# Substitutions in a nanobody designed against a class IV adenylate cyclase

The target was a class IV adenylate cyclase from Methanomicrobia.

Target sequence: MIEVEVKARAPPDLEQRILALGASPLAVETHRDIYLNGLPCDRDFARTDEALRIRIKEQGAFLTYKGPKLDSLSKSRQEITVQVDDPSAAEALLSSLGFVRSMEVRKVRRKYRLGDLVIALDQVEGLGSFVEVEVMALPADWEGRRQEVLDLLSRLGAEEHIRASYLELMLQRKS

Starting nanobody, numbered sequentially along the chain: EVQLVESGGGLVQAGGSLRLSCVASGITISNDVLAWYRQPPGNERDWVATILSRLLFYADSVKGRFTVSRDNAKNTLYLQMNSLEPEDTATYYCWDLDNDIWGQGTLVTVSS

Modelled complex:
Amino acid sequence: MIEVEVKARAPPDLEQRILALGASPLAVETHRDIYLNGLPCDRDFARTDEALRIRIKEQGAFLTYKGPKLDSLSKSRQEITVQVDDPSAAEALLSSLGFVRSMEVRKVRRKYRLGDLVIALDQVEGLGSFVEVEVMALPADWEGRRQEVLDLLSRLGAEEHIRASYLELMLQRKS
Amino acid sequence: EVQLVESGGGLVQAGGSLRLSCVASGITISNDVLAWYRQPPGNERDWVATILSRLLFYADSVKGRFTVSRDNAKNTLYLQMNSLEPEDTATYYCWDLDNDIWGQGTLVTVSS
């Protein structure tokens, strides 16, 4: 199974429209994402296509590593997540190992289910409103499922597709 | 004049079946996002089903019993209702999300 994910800018009335289609609320989460990077002369995650993040949310704090894409046909990455009791101590440990804080991203995420789709409406501090839609697909069917998600977003007025991560968008805004 | 007209409601015994139709005039609905809602007596409208292109979505209470479909040649939306229960008693409305137009409704009564 492949995870198909599309991100776009969210128009102002998107929540009302997805509810009218039958979407049901799953969760509201507040994320404080602390991104770390290696030292430039050793391990620069922008060059290696990696990410290291401490996410603080209502359910706890989580340390996640995301590896580079596994192949050219898949959007899959290795993801390793552990829950940590003390995010400040976790950051200090990573700093002692040579990682440095590169950016903080804060958002409120409202999650909905619509059929087999998961829809996240994000209000990202400093960047505005976004929608992400996810669906699981068979390897042979993922392009068709992606097109269905794109068609849904277009009909909902969310036509500005975004390939950049929130981290990348935050870094672009500062440059 | 643009309108949606529902038909096919009536009285049916529990366990029975009905097929509702929603005929559009003044607009073409072949590519529109369309939905069925129902309003039980004395209650607010509840979502039943949505059709968007090939995507079909159903409320949990009707999954496996109801099927939404569209006949583009007849400019008509259908709701096939099987294994009807008394709790399905309601006025059923069709809705065109793209044009924001509601039909007048058709009453379904399911007797025990």

All structures and changes in binding described here were predicted by computer, and none was measured experimentally.

## CDR2 and the neighboring CDR1 residues

The first step changed the binder's threonine 50 to phenylalanine and phenylalanine 57 to histidine, and was strongly disfavored by the calculation. Thr50 had packed against target Leu21 and hydrogen-bonded to its backbone, while Phe57 had rested on target Leu114 and Gly115. The variant had no reliable bound structure. Losing the hydroxyl at one position or a hydrophobic ring at the other could have been responsible.

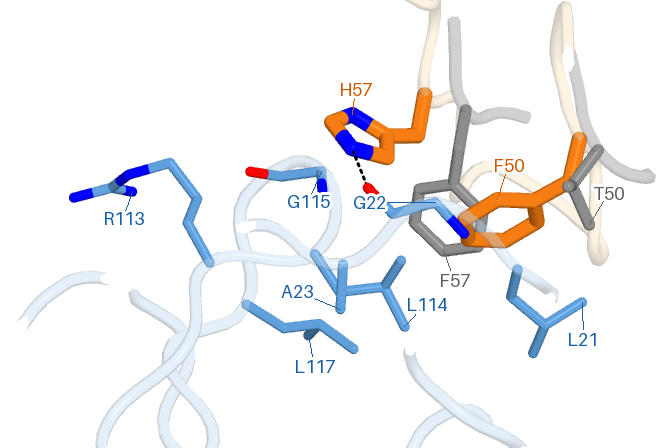
Threonine 50 to phenylalanine and phenylalanine 57 to histidine near target Leu21, Leu114 and Gly115, with old side chains in gray, new ones in orange and target residues in blue. In every panel, a dashed line is a polar contact in that particular model; the description keeps to bonds found in a majority of the models.

Changing threonine 50 to isoleucine and leucine 52 to arginine was predicted to be severely damaging, and again the complex could not be modelled with confidence. Isoleucine cannot make the hydroxyl bond to target Leu21, and arginine put a charge where CDR2 had packed against target Leu152.

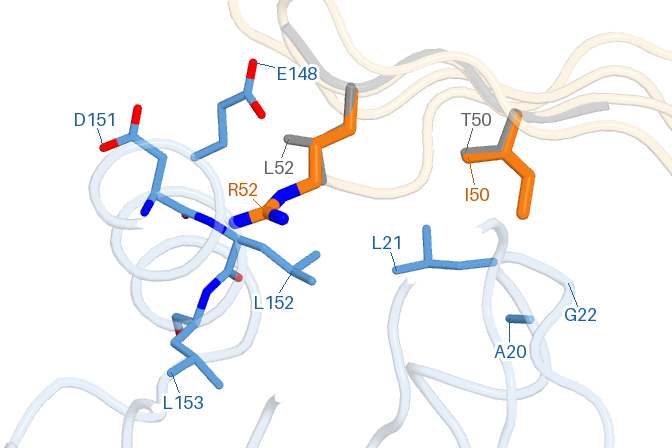
Threonine 50 to isoleucine and leucine 52 to arginine, overlaid on the earlier pose near target Leu21 and Leu152.

With valine 33 to tyrosine and phenylalanine 57 to tyrosine, the nanobody was expected to be a weaker binder. Val33, in CDR1, had packed against target Arg155. A large ring there, or an extra hydroxyl near target Leu114, may have fitted poorly, but the binding geometry was too uncertain to tell.

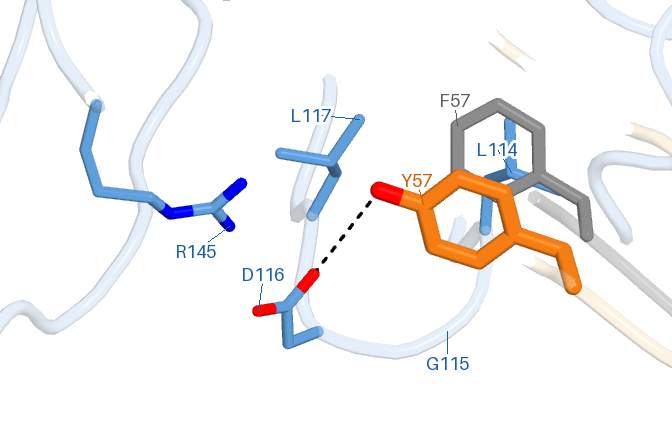
Phenylalanine 57 to tyrosine beside target Leu114, Gly115 and Leu117.

Aspartate 32 to asparagine was predicted to be tolerated, with no clear gain, and was not kept. Both residues only grazed target Arg155, which probably explains why removing the negative charge mattered little.

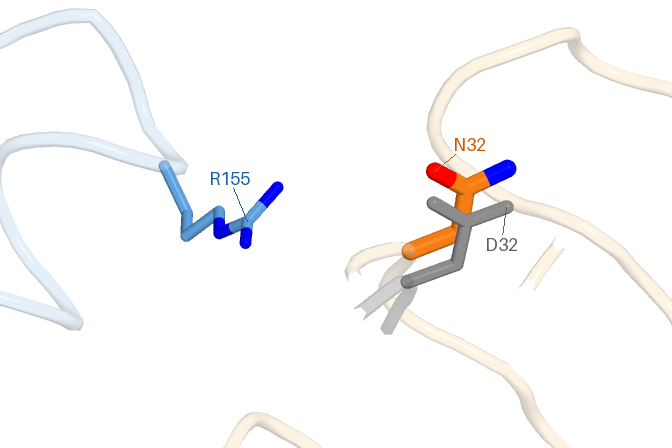
Aspartate 32 to asparagine near target Arg155.

The calculation heavily disfavored valine 33 to methionine combined with threonine 50 to tryptophan. No dependable pose emerged. Both substitutions enlarged small side chains that had lain against the target, at Arg155 and Leu21 respectively, so crowding was a plausible cause.

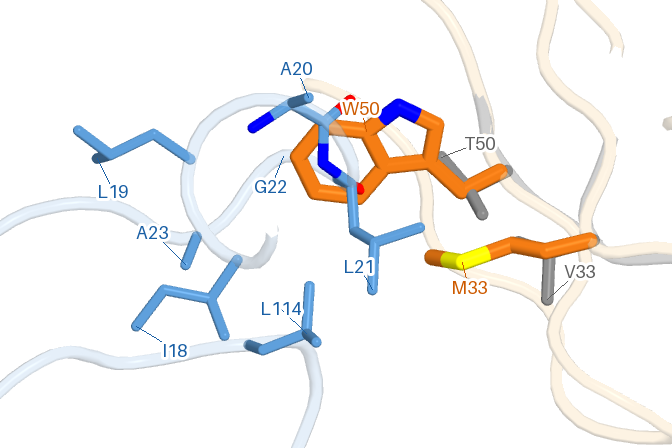
Valine 33 to methionine and threonine 50 to tryptophan, overlaid on the earlier pose near target Ala20, Leu21 and Gly22.

Valine 33 to threonine was predicted to be advantageous, and this variant replaced the starting sequence as the best design so far. Threonine has nearly the shape of valine but carries a hydroxyl, and the packing contact with target Arg155 became a hydrogen bond. Binder Leu52 also gained contact with target Leu21, and binder Leu97 with target Ala20. The site appeared to welcome polarity that added no bulk.

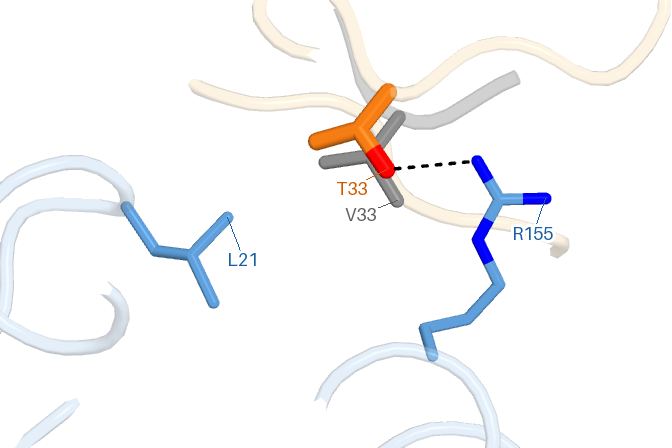
Valine 33 to threonine between target Leu21 and Arg155.

Substituting asparagine 31 to tryptophan and phenylalanine 57 to leucine gave what was expected to be a much weaker binder, with no trustworthy pose. The backbone of Asn31 had hydrogen-bonded to target Arg155, and Phe57 had by then covered target Leu114, Gly115 and Leu117. Tryptophan may have displaced CDR1, or leucine may have been too small to cover that patch.

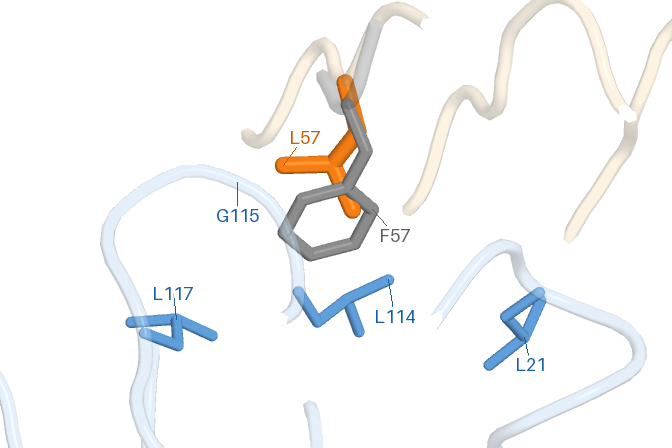
Phenylalanine 57 to leucine near target Leu114, Gly115 and Leu117.

## Contacts with the target helices

Leucine 55 to methionine and leucine 97 to methionine were together favored by the calculation, and both joined Thr33 in the best design so far. In CDR2, Leu55 had packed on target Glu148, whereas Met55 also reached Leu152. In CDR3, the contact of residue 97 moved from target Ala20 to Leu21. Long, flexible side chains may have fitted these leucines better, although neither substitution was tested alone.

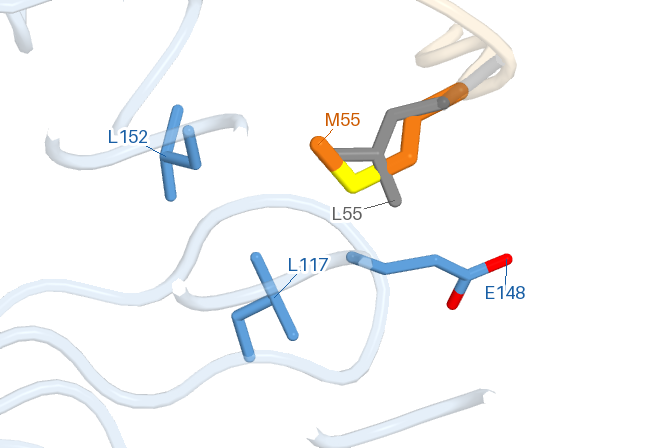
Leucine 55 to methionine beside target Leu117, Glu148 and Leu152.

Leucine 52 to aspartate was predicted to be highly damaging, leaving no convincing complex. Leu52 had packed against target Leu21, Leu152 and Arg155. Burying a carboxylate among leucines is costly, and the nearby arginine apparently did not compensate.

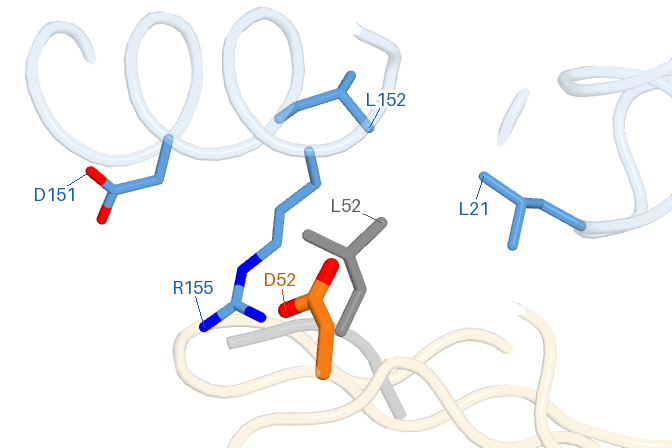
Leucine 52 to aspartate, overlaid on the earlier pose near target Leu21, Leu152 and Arg155.

The variant with serine 53 to tryptophan was expected to be a weaker binder. Ser53 had only brushed target Asp151 and Arg155, while Trp53 packed against Asp151 and hydrogen-bonded to it. Binder Thr33 also gained contact with target Leu21. These added contacts did not explain the decline.

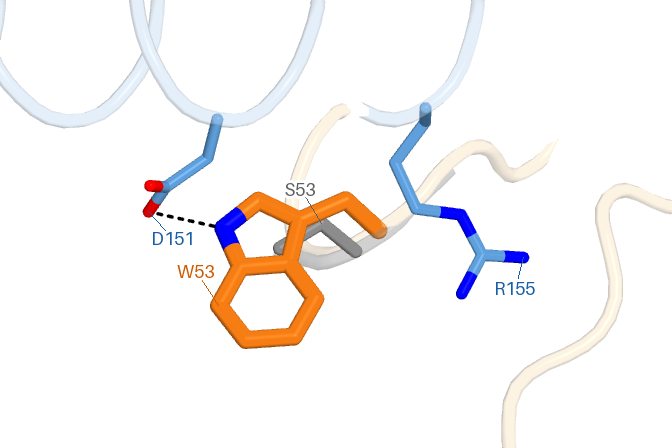
Serine 53 to tryptophan beside target Asp151 and Arg155.

Methionine 55 to phenylalanine was strongly disfavored by the calculation. The ring kept the contacts with target Glu148 and Leu152 and added Leu117, and binder Arg54 formed a salt bridge with Glu148. However, binder Leu52 lost contact with target Leu21. The rigid ring may have shifted CDR2 unfavorably, but the contacts alone did not account for so large an effect.

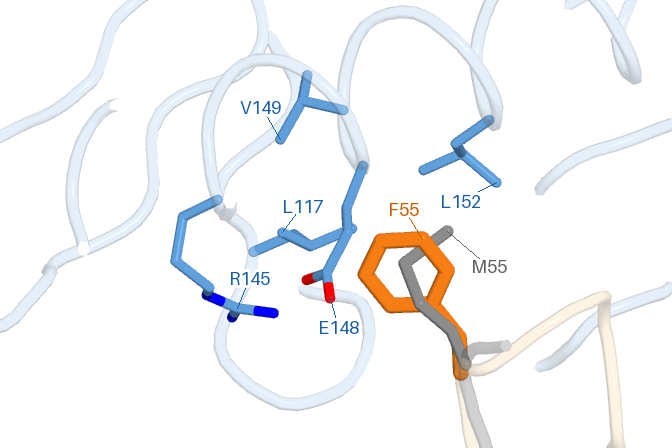
Methionine 55 to phenylalanine among target Leu117, Glu148 and Leu152.

Threonine 50 to serine with serine 53 to histidine made little predicted difference, and the pair was not adopted. Ser50 preserved both the packing and the backbone hydrogen bond at target Leu21, consistent with a role for a small hydroxyl side chain. His53 packed on target Asp151 and hydrogen-bonded to it. Binder Thr33 and Leu52 gained contact with target Leu21 and Leu156 respectively, while binder Met55 exchanged target Glu148 for Leu117.

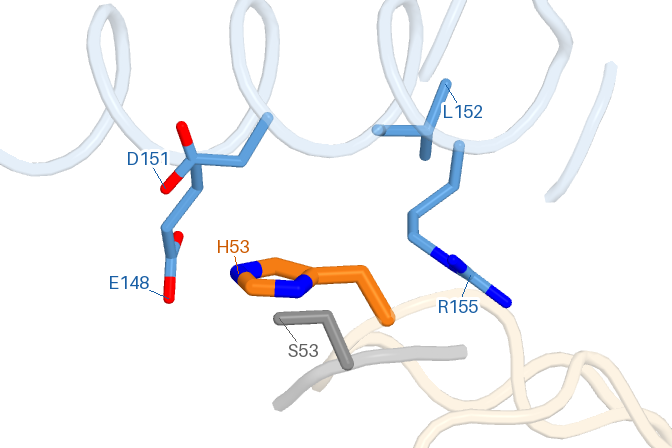
Serine 53 to histidine near target Asp151 and Arg155.

Arginine 54 to serine was expected to give a far weaker binder, and the variant could not be placed reliably on the target. Arg54 had formed a salt bridge with target Glu148 in the starting design, but in the best design so far it merely skimmed Gln147 and Asp151. Those contacts offered little explanation, though its positive charge may have complemented this acidic surface.

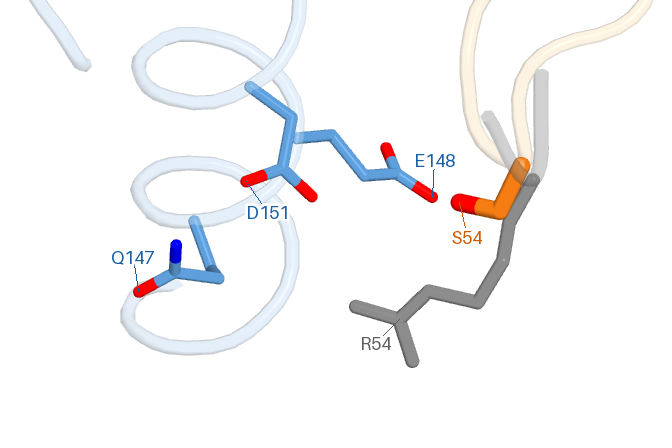
Arginine 54 to serine, overlaid on the earlier pose near target Gln147, Glu148 and Asp151.

## The patches around target Leu114 and Arg155

Aspartate 32 to glutamate together with phenylalanine 57 to glutamine was predicted to be very damaging. Residue 32 remained marginal to target Arg155. Gln57 still touched target Leu114 and hydrogen-bonded to the Gly115 backbone, but no longer packed on Gly115 or Leu117. Binder Leu52 lost target Leu21, although other contacts appeared, including the salt bridge from binder Arg54 to target Glu148. Reduced hydrophobic coverage at position 57 seemed the likelier cause, but it was not isolated.

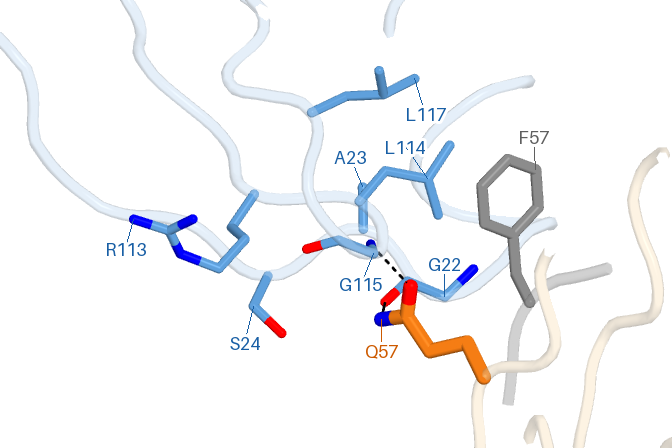
Phenylalanine 57 to glutamine beside target Leu114, Gly115 and Leu117.

Leucine 34 to methionine with serine 53 to glycine yielded a design expected to be a stronger binder, which became the best design so far. Residue 34 had no consistent target contact before or after, and residue 53 stayed at the fringe of target Asp151 and Arg155. Elsewhere, binder Asn31 gained a hydrogen bond to Arg155, and Thr33 gained contact with target Leu21 as Leu52 lost it. The benefit was probably indirect, arising from internal packing or from the backbone freedom of glycine.

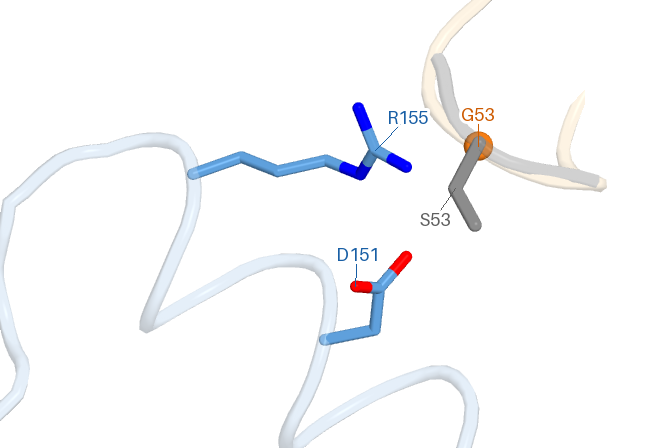
Serine 53 to glycine near target Asp151 and Arg155.

The calculation sharply disfavored threonine 33 to asparagine combined with leucine 52 to glutamine, and gave no secure pose. Thr33 had packed on target Leu21, and Leu52 on target Leu152 and Arg155. Polar amides were presumably poor replacements for these nonpolar contacts.

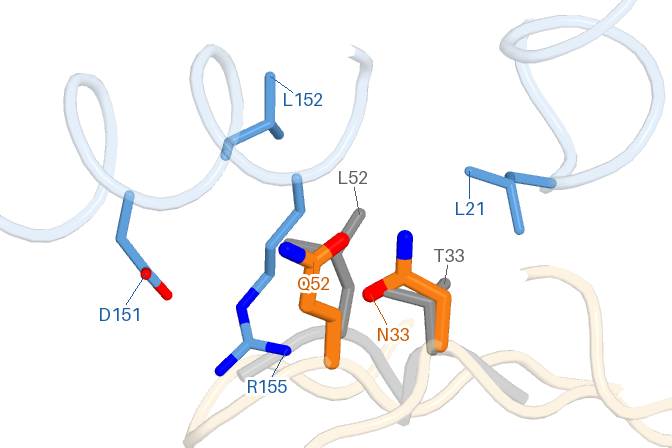
Threonine 33 to asparagine and leucine 52 to glutamine, overlaid on the earlier pose near target Leu21, Leu152 and Arg155.

Leucine 52 to tryptophan with glycine 53 to asparagine was predicted to be severely damaging, and the binding mode was unresolved. Tryptophan, though hydrophobic, may have been too large for the space beside target Leu152 and Arg155. Asparagine may also have removed useful flexibility from the loop.

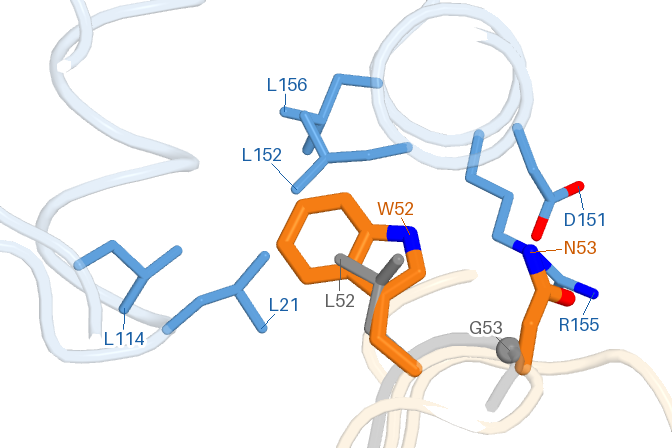
Leucine 52 to tryptophan and glycine 53 to asparagine, overlaid on the earlier pose near target Asp151, Leu152 and Arg155.

With phenylalanine 57 to lysine, the nanobody was expected to be a much weaker binder and lacked a credible pose. A flexible, charged chain replaced the ring that had covered target Leu114, Gly115 and Leu117. Because this substitution was made alone, it gave the clearest evidence that the patch preferred a hydrophobic partner.

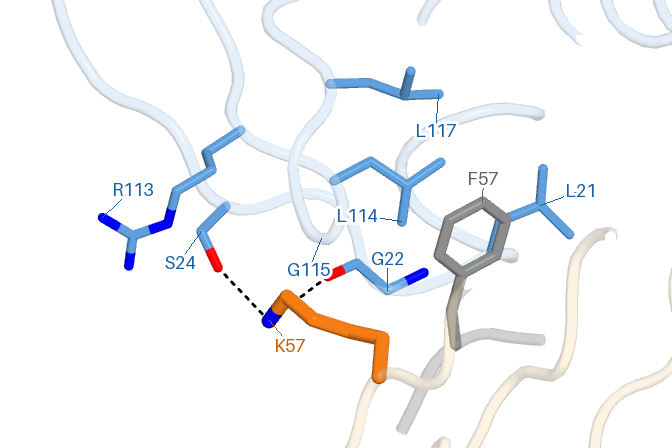
Phenylalanine 57 to lysine near target Leu114, Gly115 and Leu117.

## Overall design and preferences of the target

The best design overall carried Thr33, Met34, Gly53, Met55 and Met97. It was expected to be a much stronger binder than the starting nanobody, and its interface was predicted with confidence.

Final sequence: EVQLVESGGGLVQAGGSLRLSCVASGITISNDTMAWYRQPPGNERDWVATILGRMLFYADSVKGRFTVSRDNAKNTLYLQMNSLEPEDTATYYCWDMDNDIWGQGTLVTVSS

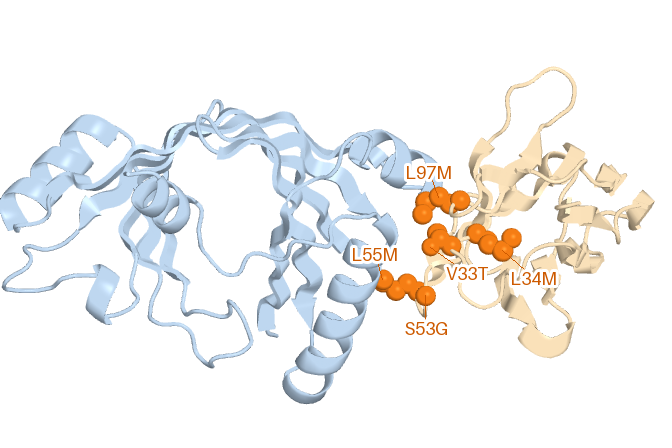
The final complex, with the target in pale blue, the binder in pale orange and the side chains that differ from the start as orange spheres.

The predictions favored close, mostly hydrophobic coverage of the target's leucines, supported by hydrogen bonds. Around target Ala20, Leu21 and Gly22, binder Tyr37, Trp47 and Thr50 bonded to the backbone, while Thr33, Trp47, Thr50, Trp95 and Met97 supplied packing. Met97 also reached target Leu156, and binder Asn31 hydrogen-bonded to target Arg155. Tyr37, Trp47 and Trp95 were never varied.

On the binder, the calculation favored small hydroxyl side chains at 33 and 50, leucine at 52 against target Leu152 and Arg155, and phenylalanine at 57 over target Leu114, Gly115 and Leu117. It also preferred arginine to serine at 54. Methionines at 55 and 97 were favored as a pair, as were Met34 and Gly53.

The predictions argued against a charge at 52 or 57, tryptophan at 53 and phenylalanine at 55. Bulky residues at 33, 50 and 52 appeared only in disfavored pairs, so their individual cost remained uncertain. Extra contacts alone did not reliably improve predicted binding.